Mutating a nanobody against a mycobacterial carrier domain

The target is a carrier domain-containing protein from Mycobacteriales, possibly just one domain of it.

Target sequence: MGSTNDAVTNIVIDELELEETIDSVDVDADLIDEYEADSLGLIQVLARLNKEIGVKIPRDQAGGLTTIRKIWDRVNTDLVASAS

Starting nanobody, numbered sequentially along the chain: QVQLVESGGGLVQSGDSLRLSCTASGRTSDIFYMGWYRQAPGKRRELVADILDGDDPDYADSVKGRFTISRDNTKDTVYLQMNSLKPEDTAVYYCNAATFRGGESYWGKGTQVTVSS

Here is the predicted structure of the unmutated complex.
């Protein structure tokens, strides 16, 4: 079973159509500046996180999730909160 | 860096309509989300309706079919058309905006809507 971070990274690569693999992508790169992400793409990442991982991030909170690491951190935080 | 000013509130009778406006000023180019929330005395603030910069509206169940949110990007303004108002719609209505790159959230000071029976 892959890690949660791997699942998140694959969702980001797919939805933003990055020319990367899980092993090549820079998780600290600014998705807007380095990978040309827009708000629609990030909202669609959040929708897949809900569908595939069960983490629902409200759409007023989609801003500022501008690196894969930030998305990892948010998802892992929300998973811990839901398990307690 | 972003200021939100609400207008359009007032005292009306049950069944009446009101239109709320919220105008954003300042560094508005990064705003991707605008929403209306409301808070009645003794209750938690709740989402009423919101809209994305691509015109994707969403509504609370209690207002579906009666309220319509819309956005005029040329004026940095969001509207809430409230039809068939009920006494339970009485609340302070707050405008909210969120920025995409900056990840910041801004709130207006609110506008009172009072619906008498």
């Amino acid at each position: 079973m892959g890690s949660t971070n791997d699942a998140v990274t694959n969702i980001v690569i797919d939805e933003l159509e990055l020319e990367e693999t899980i092993d090549s992508v820079d998780v600290d790169a600014d998705l807007i500046d380095e990978y040309e992400a827009d708000s629609l793409g990030l909202i669609q990442v959040l929708a897949r996180l809900n569908k595939e991982i069960g983490v629902k991030i409200p759409r007023d909170q989609a801003g500022g999730l501008t690196t894969i690491r930030k998305i990892w951190d948010r998802v892992n935080t929300d998973l811990v909160a839901s398990a307690s | 860096q972003v200021q939100l000013v609400e207008s359009g509130g007032g005292l009306v009778q049950s069944g009446d309509s009101l239109r709320l406006s919220c105008t954003a000023s300042g560094r508005t180019s990064d705003i991707f989300y605008m929403g209306w929330y409301r808070q009645a005395p003794g209750k938690r603030r709740e989402l009423v309706a919101d809209i994305l910069d691509g015109d994707d509206p969403d509504y609370a169940d209690s207002v579906k079919g009666r309220f319509t949110i819309s956005r005029d990007n040329t004026k940095d303004t969001v509207y809430l058309q409230m039809n068939s108002l009920k006494p339970e719609d009485t609340a302070v209505y707050y405008c909210n905006a969120a920025t995409f790159r900056g990840g910041e959230s801004y709130w207006g000071k609110g506008t009172q809507v009072t619906v008498s029976s």

All structures and binding effects described here are predictions, and none has been measured.

What happens when the nanobody takes two mutations in its CDR2 loop, D53I and D58E?

Result: Predicted affinity increases. D53 only grazes the target's S39, whereas I53 rests against S39, L40 and I43, a largely hydrophobic stretch of helix. E58, one carbon longer than aspartate, turns a marginal contact with target R59 into close packing and salt bridges to K56 and R59. Both mutations make chemical sense, but their contributions cannot be separated here. This mutant becomes the running best.

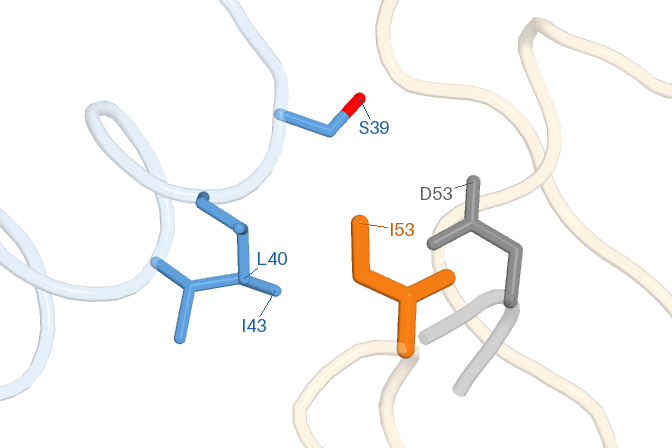
D53I beside target S39, L40 and I43, with the old side chain gray, the new one orange and target residues blue. Only one of the repeated predictions is pictured each time, with dashes for its possible hydrogen bonds; only those that persist from model to model count as bonds in the text.

What does G54D, also in CDR2, do on top of that?

Result: Computed binding goes up. G54 lies at the fringe of target L40, and D54 only brushes L40 and I43, so the contacts do not explain the gain. G54D joins the running best.

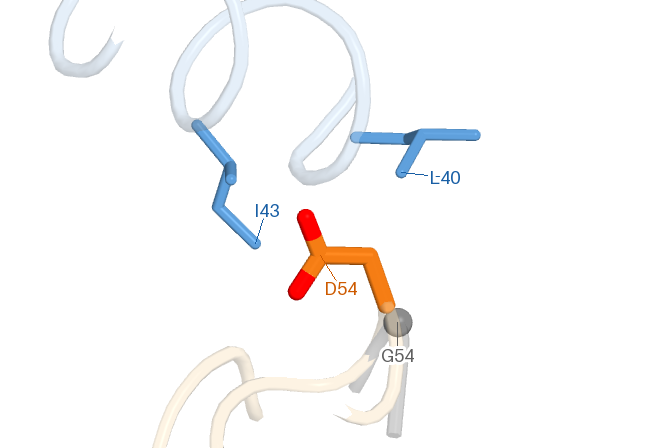
G54D with target L40 and I43.

How does the running best respond to I53Q?

Result: Predicted affinity is much lower. Isoleucine's packing against target S39, L40 and I43 disappears, and glutamine finds no lasting partner. The binder's F100 also shifts, leaving target I43 and L46 and meeting I32. A polar amide seems a poor match for this hydrophobic patch, so I53 stays.

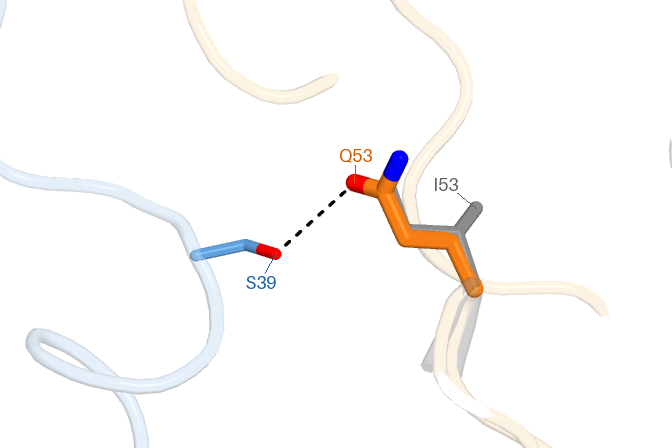
I53Q near target S39, with the old binder laid onto the new pose.

What about an aromatic ring in CDR2, with E58Y?

Result: The mutation is predicted to impair binding. Neutral tyrosine cannot replace glutamate's salt bridges to target K56 and R59, and it only skims R59. The binder's I53 also loses contact with target S39 and I43. Given the earlier aspartate, position 58 appears to need both negative charge and reach. E58 is retained.

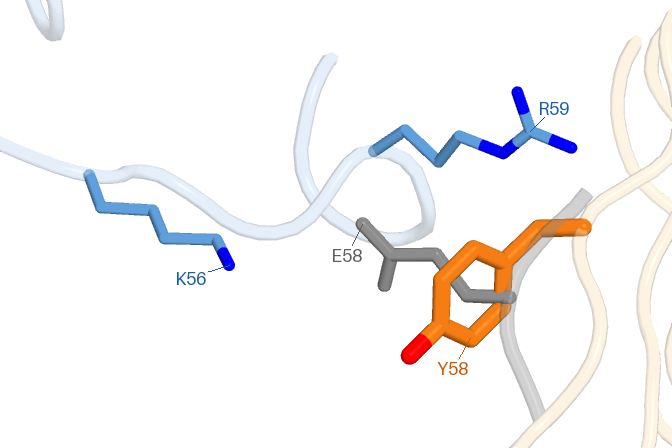
E58Y with target K56 and R59.

What comes of pairing Y33L in CDR1 with T99S in CDR3?

Result: Computed binding goes down. Leucine lies against target R59 and D60 as tyrosine does, and serine, like threonine, hardly reaches target G63 and G64. The binder's R101 loses its packing against target I32, but otherwise the contacts offer little explanation. Neither mutation can be singled out, and neither is kept.

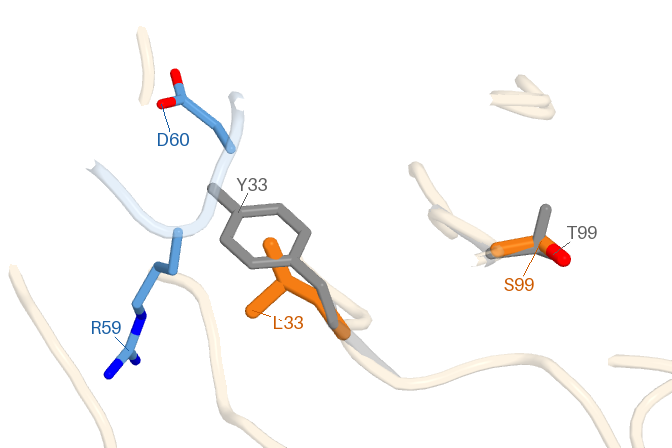
Y33L and T99S with target R59 and D60.

How do D30G in CDR1 and A98Q in CDR3 fare together?

Result: The pair is predicted to improve binding. Position 30 stays in marginal contact with target S39. A98 has no stable partner, whereas the longer Q98 lies against target D60 and hydrogen-bonds to its backbone. That new contact is a plausible source of the gain, although the glycine may also contribute. Both mutations enter the running best.

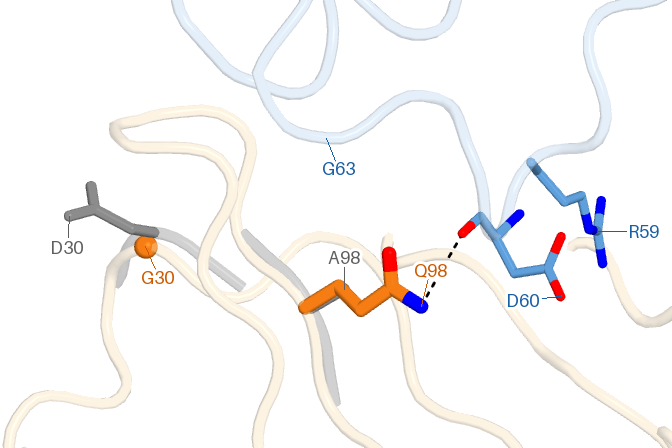
A98Q and D30G with target R59, D60 and G63.

What if G30A in CDR1 is combined with I51M in CDR2?

Result: Predicted affinity decreases sharply. A30 gains a backbone hydrogen bond with target S39, while M51, like isoleucine, only grazes target R59. The losses center on target D60, which gives up its hydrogen bond from the binder's framework residue Y37, along with the bond and packing from Q98. Either mutation might be shifting the binder indirectly. The running best is unchanged.

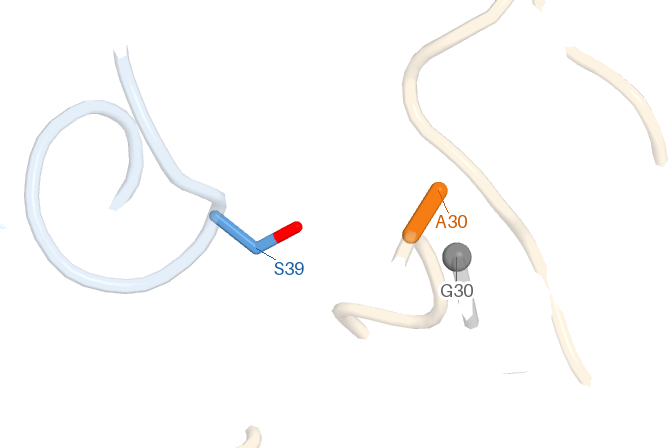
G30A with target S39.

What is the effect of two new tyrosines, L52Y in CDR2 and G103Y in CDR3?

Result: Computed binding goes down steeply. In the running best, L52 nestles against target I43 and R59, and G103 sits at the edge of target G63 and G64. The mutant cannot be placed reliably on the target, so its contacts are unknown. A bulky ring could crowd either site, and both mutations are dropped.

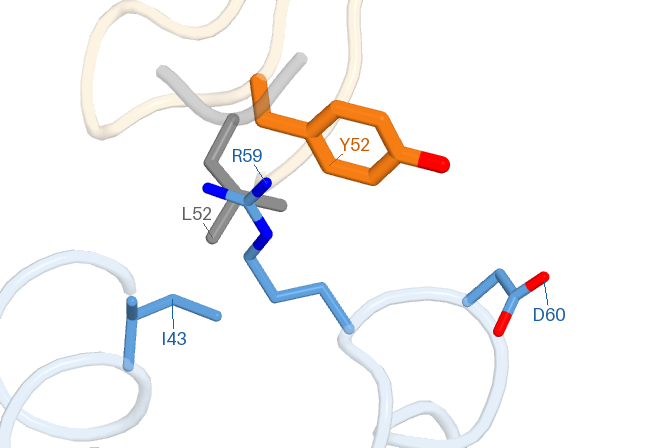
L52Y with target I43, R59 and D60.

How does E58Y behave alongside the CDR3 mutation R101N?

Result: This combination is predicted to diminish binding greatly. Y58 again forfeits the salt bridges to target K56 and R59. The short, neutral N101 loses arginine's salt bridge to target D33 and keeps only a trace of its contact with I32. Hydrogen bonds from binder Y37 to target D60 and from binder D50 to target R59 also vanish. The drop exceeds that of E58Y alone, suggesting that R101 matters, though the running best has changed in between. Neither mutation is adopted.

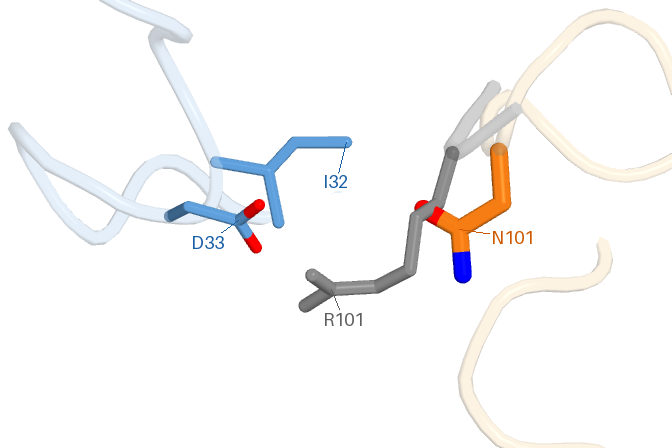
R101N with target I32 and D33.

What does the single CDR1 mutation F32L do?

Result: Predicted affinity is far lower. The F32 ring sits against target I43, A62 and G63, spanning a helix and a loop. With leucine, no dependable bound structure emerges. Hydrophobic character alone seems insufficient here, perhaps because leucine lacks the ring's broad, flat surface. F32 remains.

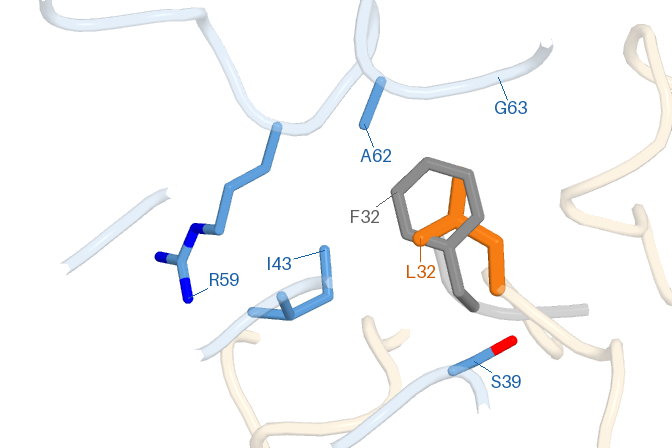
F32L with target S39, I43, R59, A62 and G63.

And I51D in CDR2 together with R101W in CDR3?

Result: The pair is predicted to impair binding severely. The mutant's position on the target is uncertain, so any explanation rests on the old contacts. Tryptophan cannot reproduce R101's salt bridge to target D33. I51 scarcely meets target R59, but this position usually faces a nanobody's core, where a charge would be costly. Either could be responsible, and both are discarded.

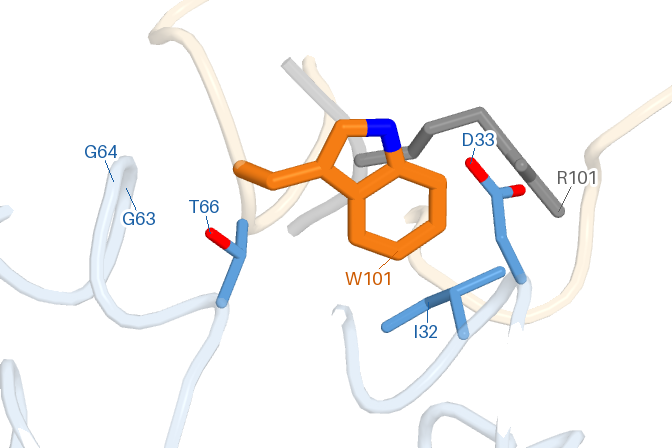
R101W with target I32, D33, G63, G64 and T66.

Where do F32M and R101S take the design?

Result: Computed binding falls a long way, and the model settles on no trustworthy complex. Flexible methionine replaces the ring that meets target I43, A62 and G63, while serine lacks the length and charge that arginine brings to target I32 and D33. Both losses may matter. The running best stands.

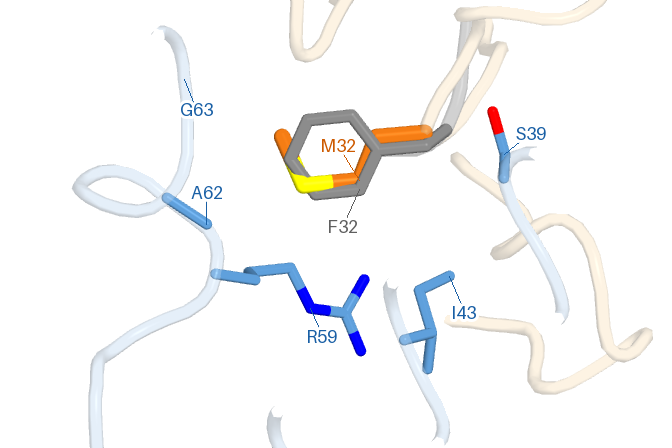
F32M with target S39, I43, R59, A62 and G63.

What happens with a positive charge in CDR1, through F32K?

Result: Predicted affinity decreases greatly. The new contacts cannot be established, but lysine would bring a charged, flexible chain to the uncharged surface of target I43, A62 and G63. As with leucine, loss of the ring is a likely cause. The mutation is not kept.

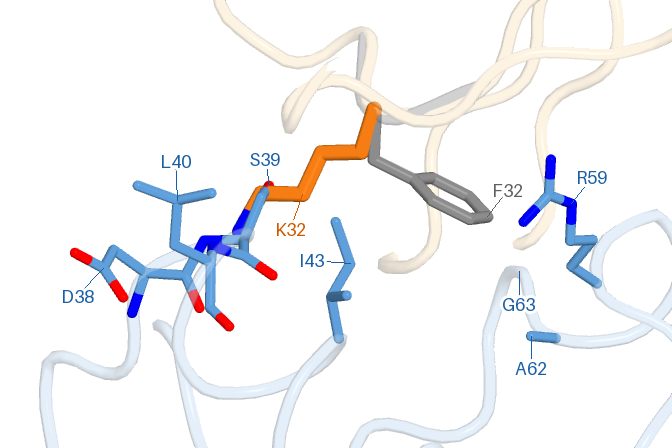
F32K laid onto the earlier design's pose, with target D38, S39, L40, I43, R59, A62 and G63.

How does glycine compare at the same position, in F32G?

Result: Computed binding is again far below the running best, with no reliable placement on the target. Glycine has no side chain to cover target I43, A62 and G63, and it may also loosen CDR1. Phenylalanine keeps its place.

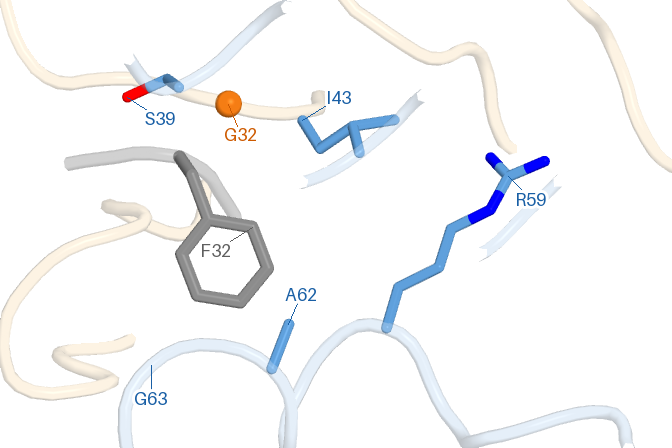
F32G with target S39, I43, R59, A62 and G63.

What follows from D50S and L52Y, close together in CDR2?

Result: They are predicted to diminish binding drastically. D50 holds target R59 through a salt bridge, a backbone hydrogen bond and packing, while L52 lies against both R59 and I43. The mutant's binding arrangement is unresolved. Serine removes a charge partner for R59 and tyrosine may crowd it, but neither is tested alone. Both are left behind.

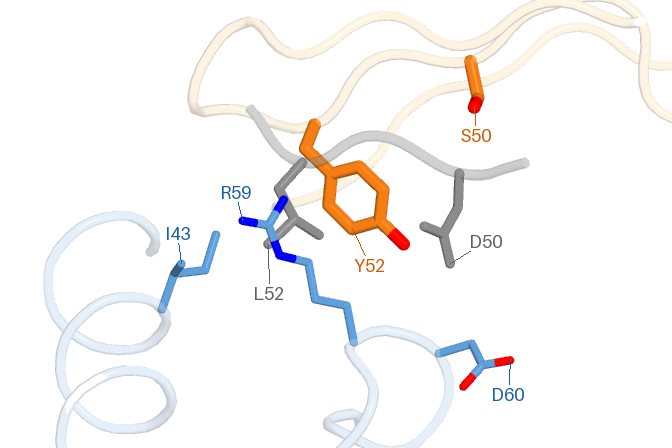
L52Y and D50S with target I43, R59 and D60.

What about I51Y with I53S, in the same loop?

Result: Predicted affinity drops by a wide margin, and no convincing complex forms in the model. Small, polar serine probably cannot replace I53 against target L40 and I43, in keeping with I53Q. Tyrosine at position 51, where isoleucine has little contact with the target, might also disturb the loop's support. Neither is carried forward.

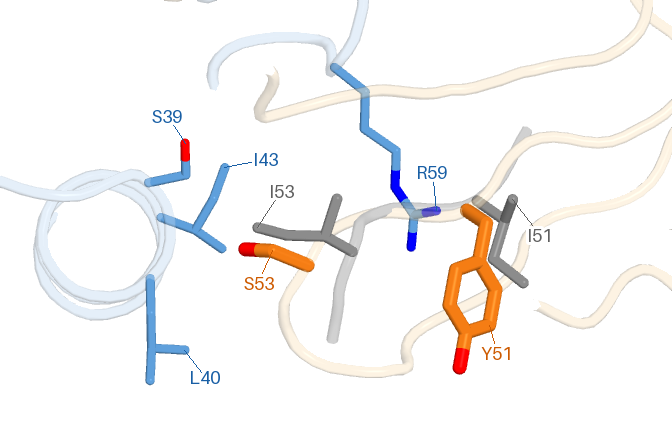
I53S and I51Y with target S39, L40, I43 and R59.

The best design overall carries D30G, D53I, G54D, D58E and A98Q. Its predicted affinity is much higher than the starting nanobody's, and its interface is modelled with confidence.

Final sequence: QVQLVESGGGLVQSGDSLRLSCTASGRTSGIFYMGWYRQAPGKRRELVADILIDDDPEYADSVKGRFTISRDNTKDTVYLQMNSLKPEDTAVYYCNAQTFRGGESYWGKGTQVTVSS

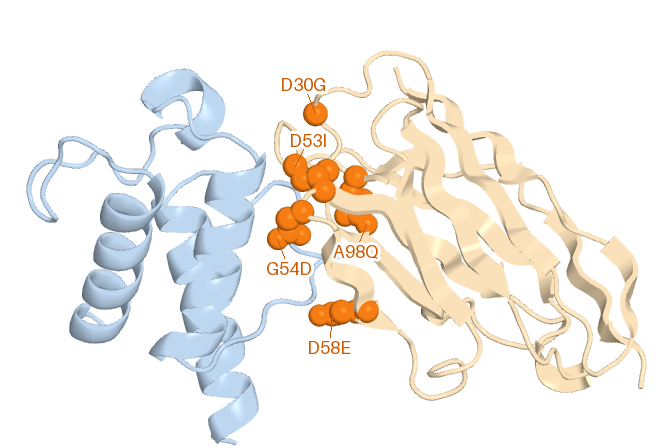
The whole final complex, with the target pale blue, the binder pale orange and side chains that differ from the start as orange spheres.

Against this target, the predictions favor hydrophobic side chains over the helical surface from S39 to L46. The binder's F32, L52, I53 and F100 all converge on target I43. Position 32 prefers phenylalanine to every replacement tried, and position 53 prefers isoleucine to the polar alternatives. F100, never mutated here, also makes a backbone-to-backbone hydrogen bond with target G64.

Around that patch, the predictions favor complementary charges and hydrogen bonds. The binder's acidic D50, D56 and E58 surround target R59, with E58 also reaching K56, while binder R101 pairs with target D33. Binder Y33 covers target R59 and D60, and binder Y37 and Q98 hydrogen-bond to D60. Aspartate is also favored over glycine at binder position 54, for reasons the contacts do not reveal.

The changes to avoid, according to the predictions, are removing the ring at 32, making 53 polar and neutralizing 58. Replacing I51, D50 or R101, or putting tyrosine at 52, also looks risky, although that evidence comes only from double mutants.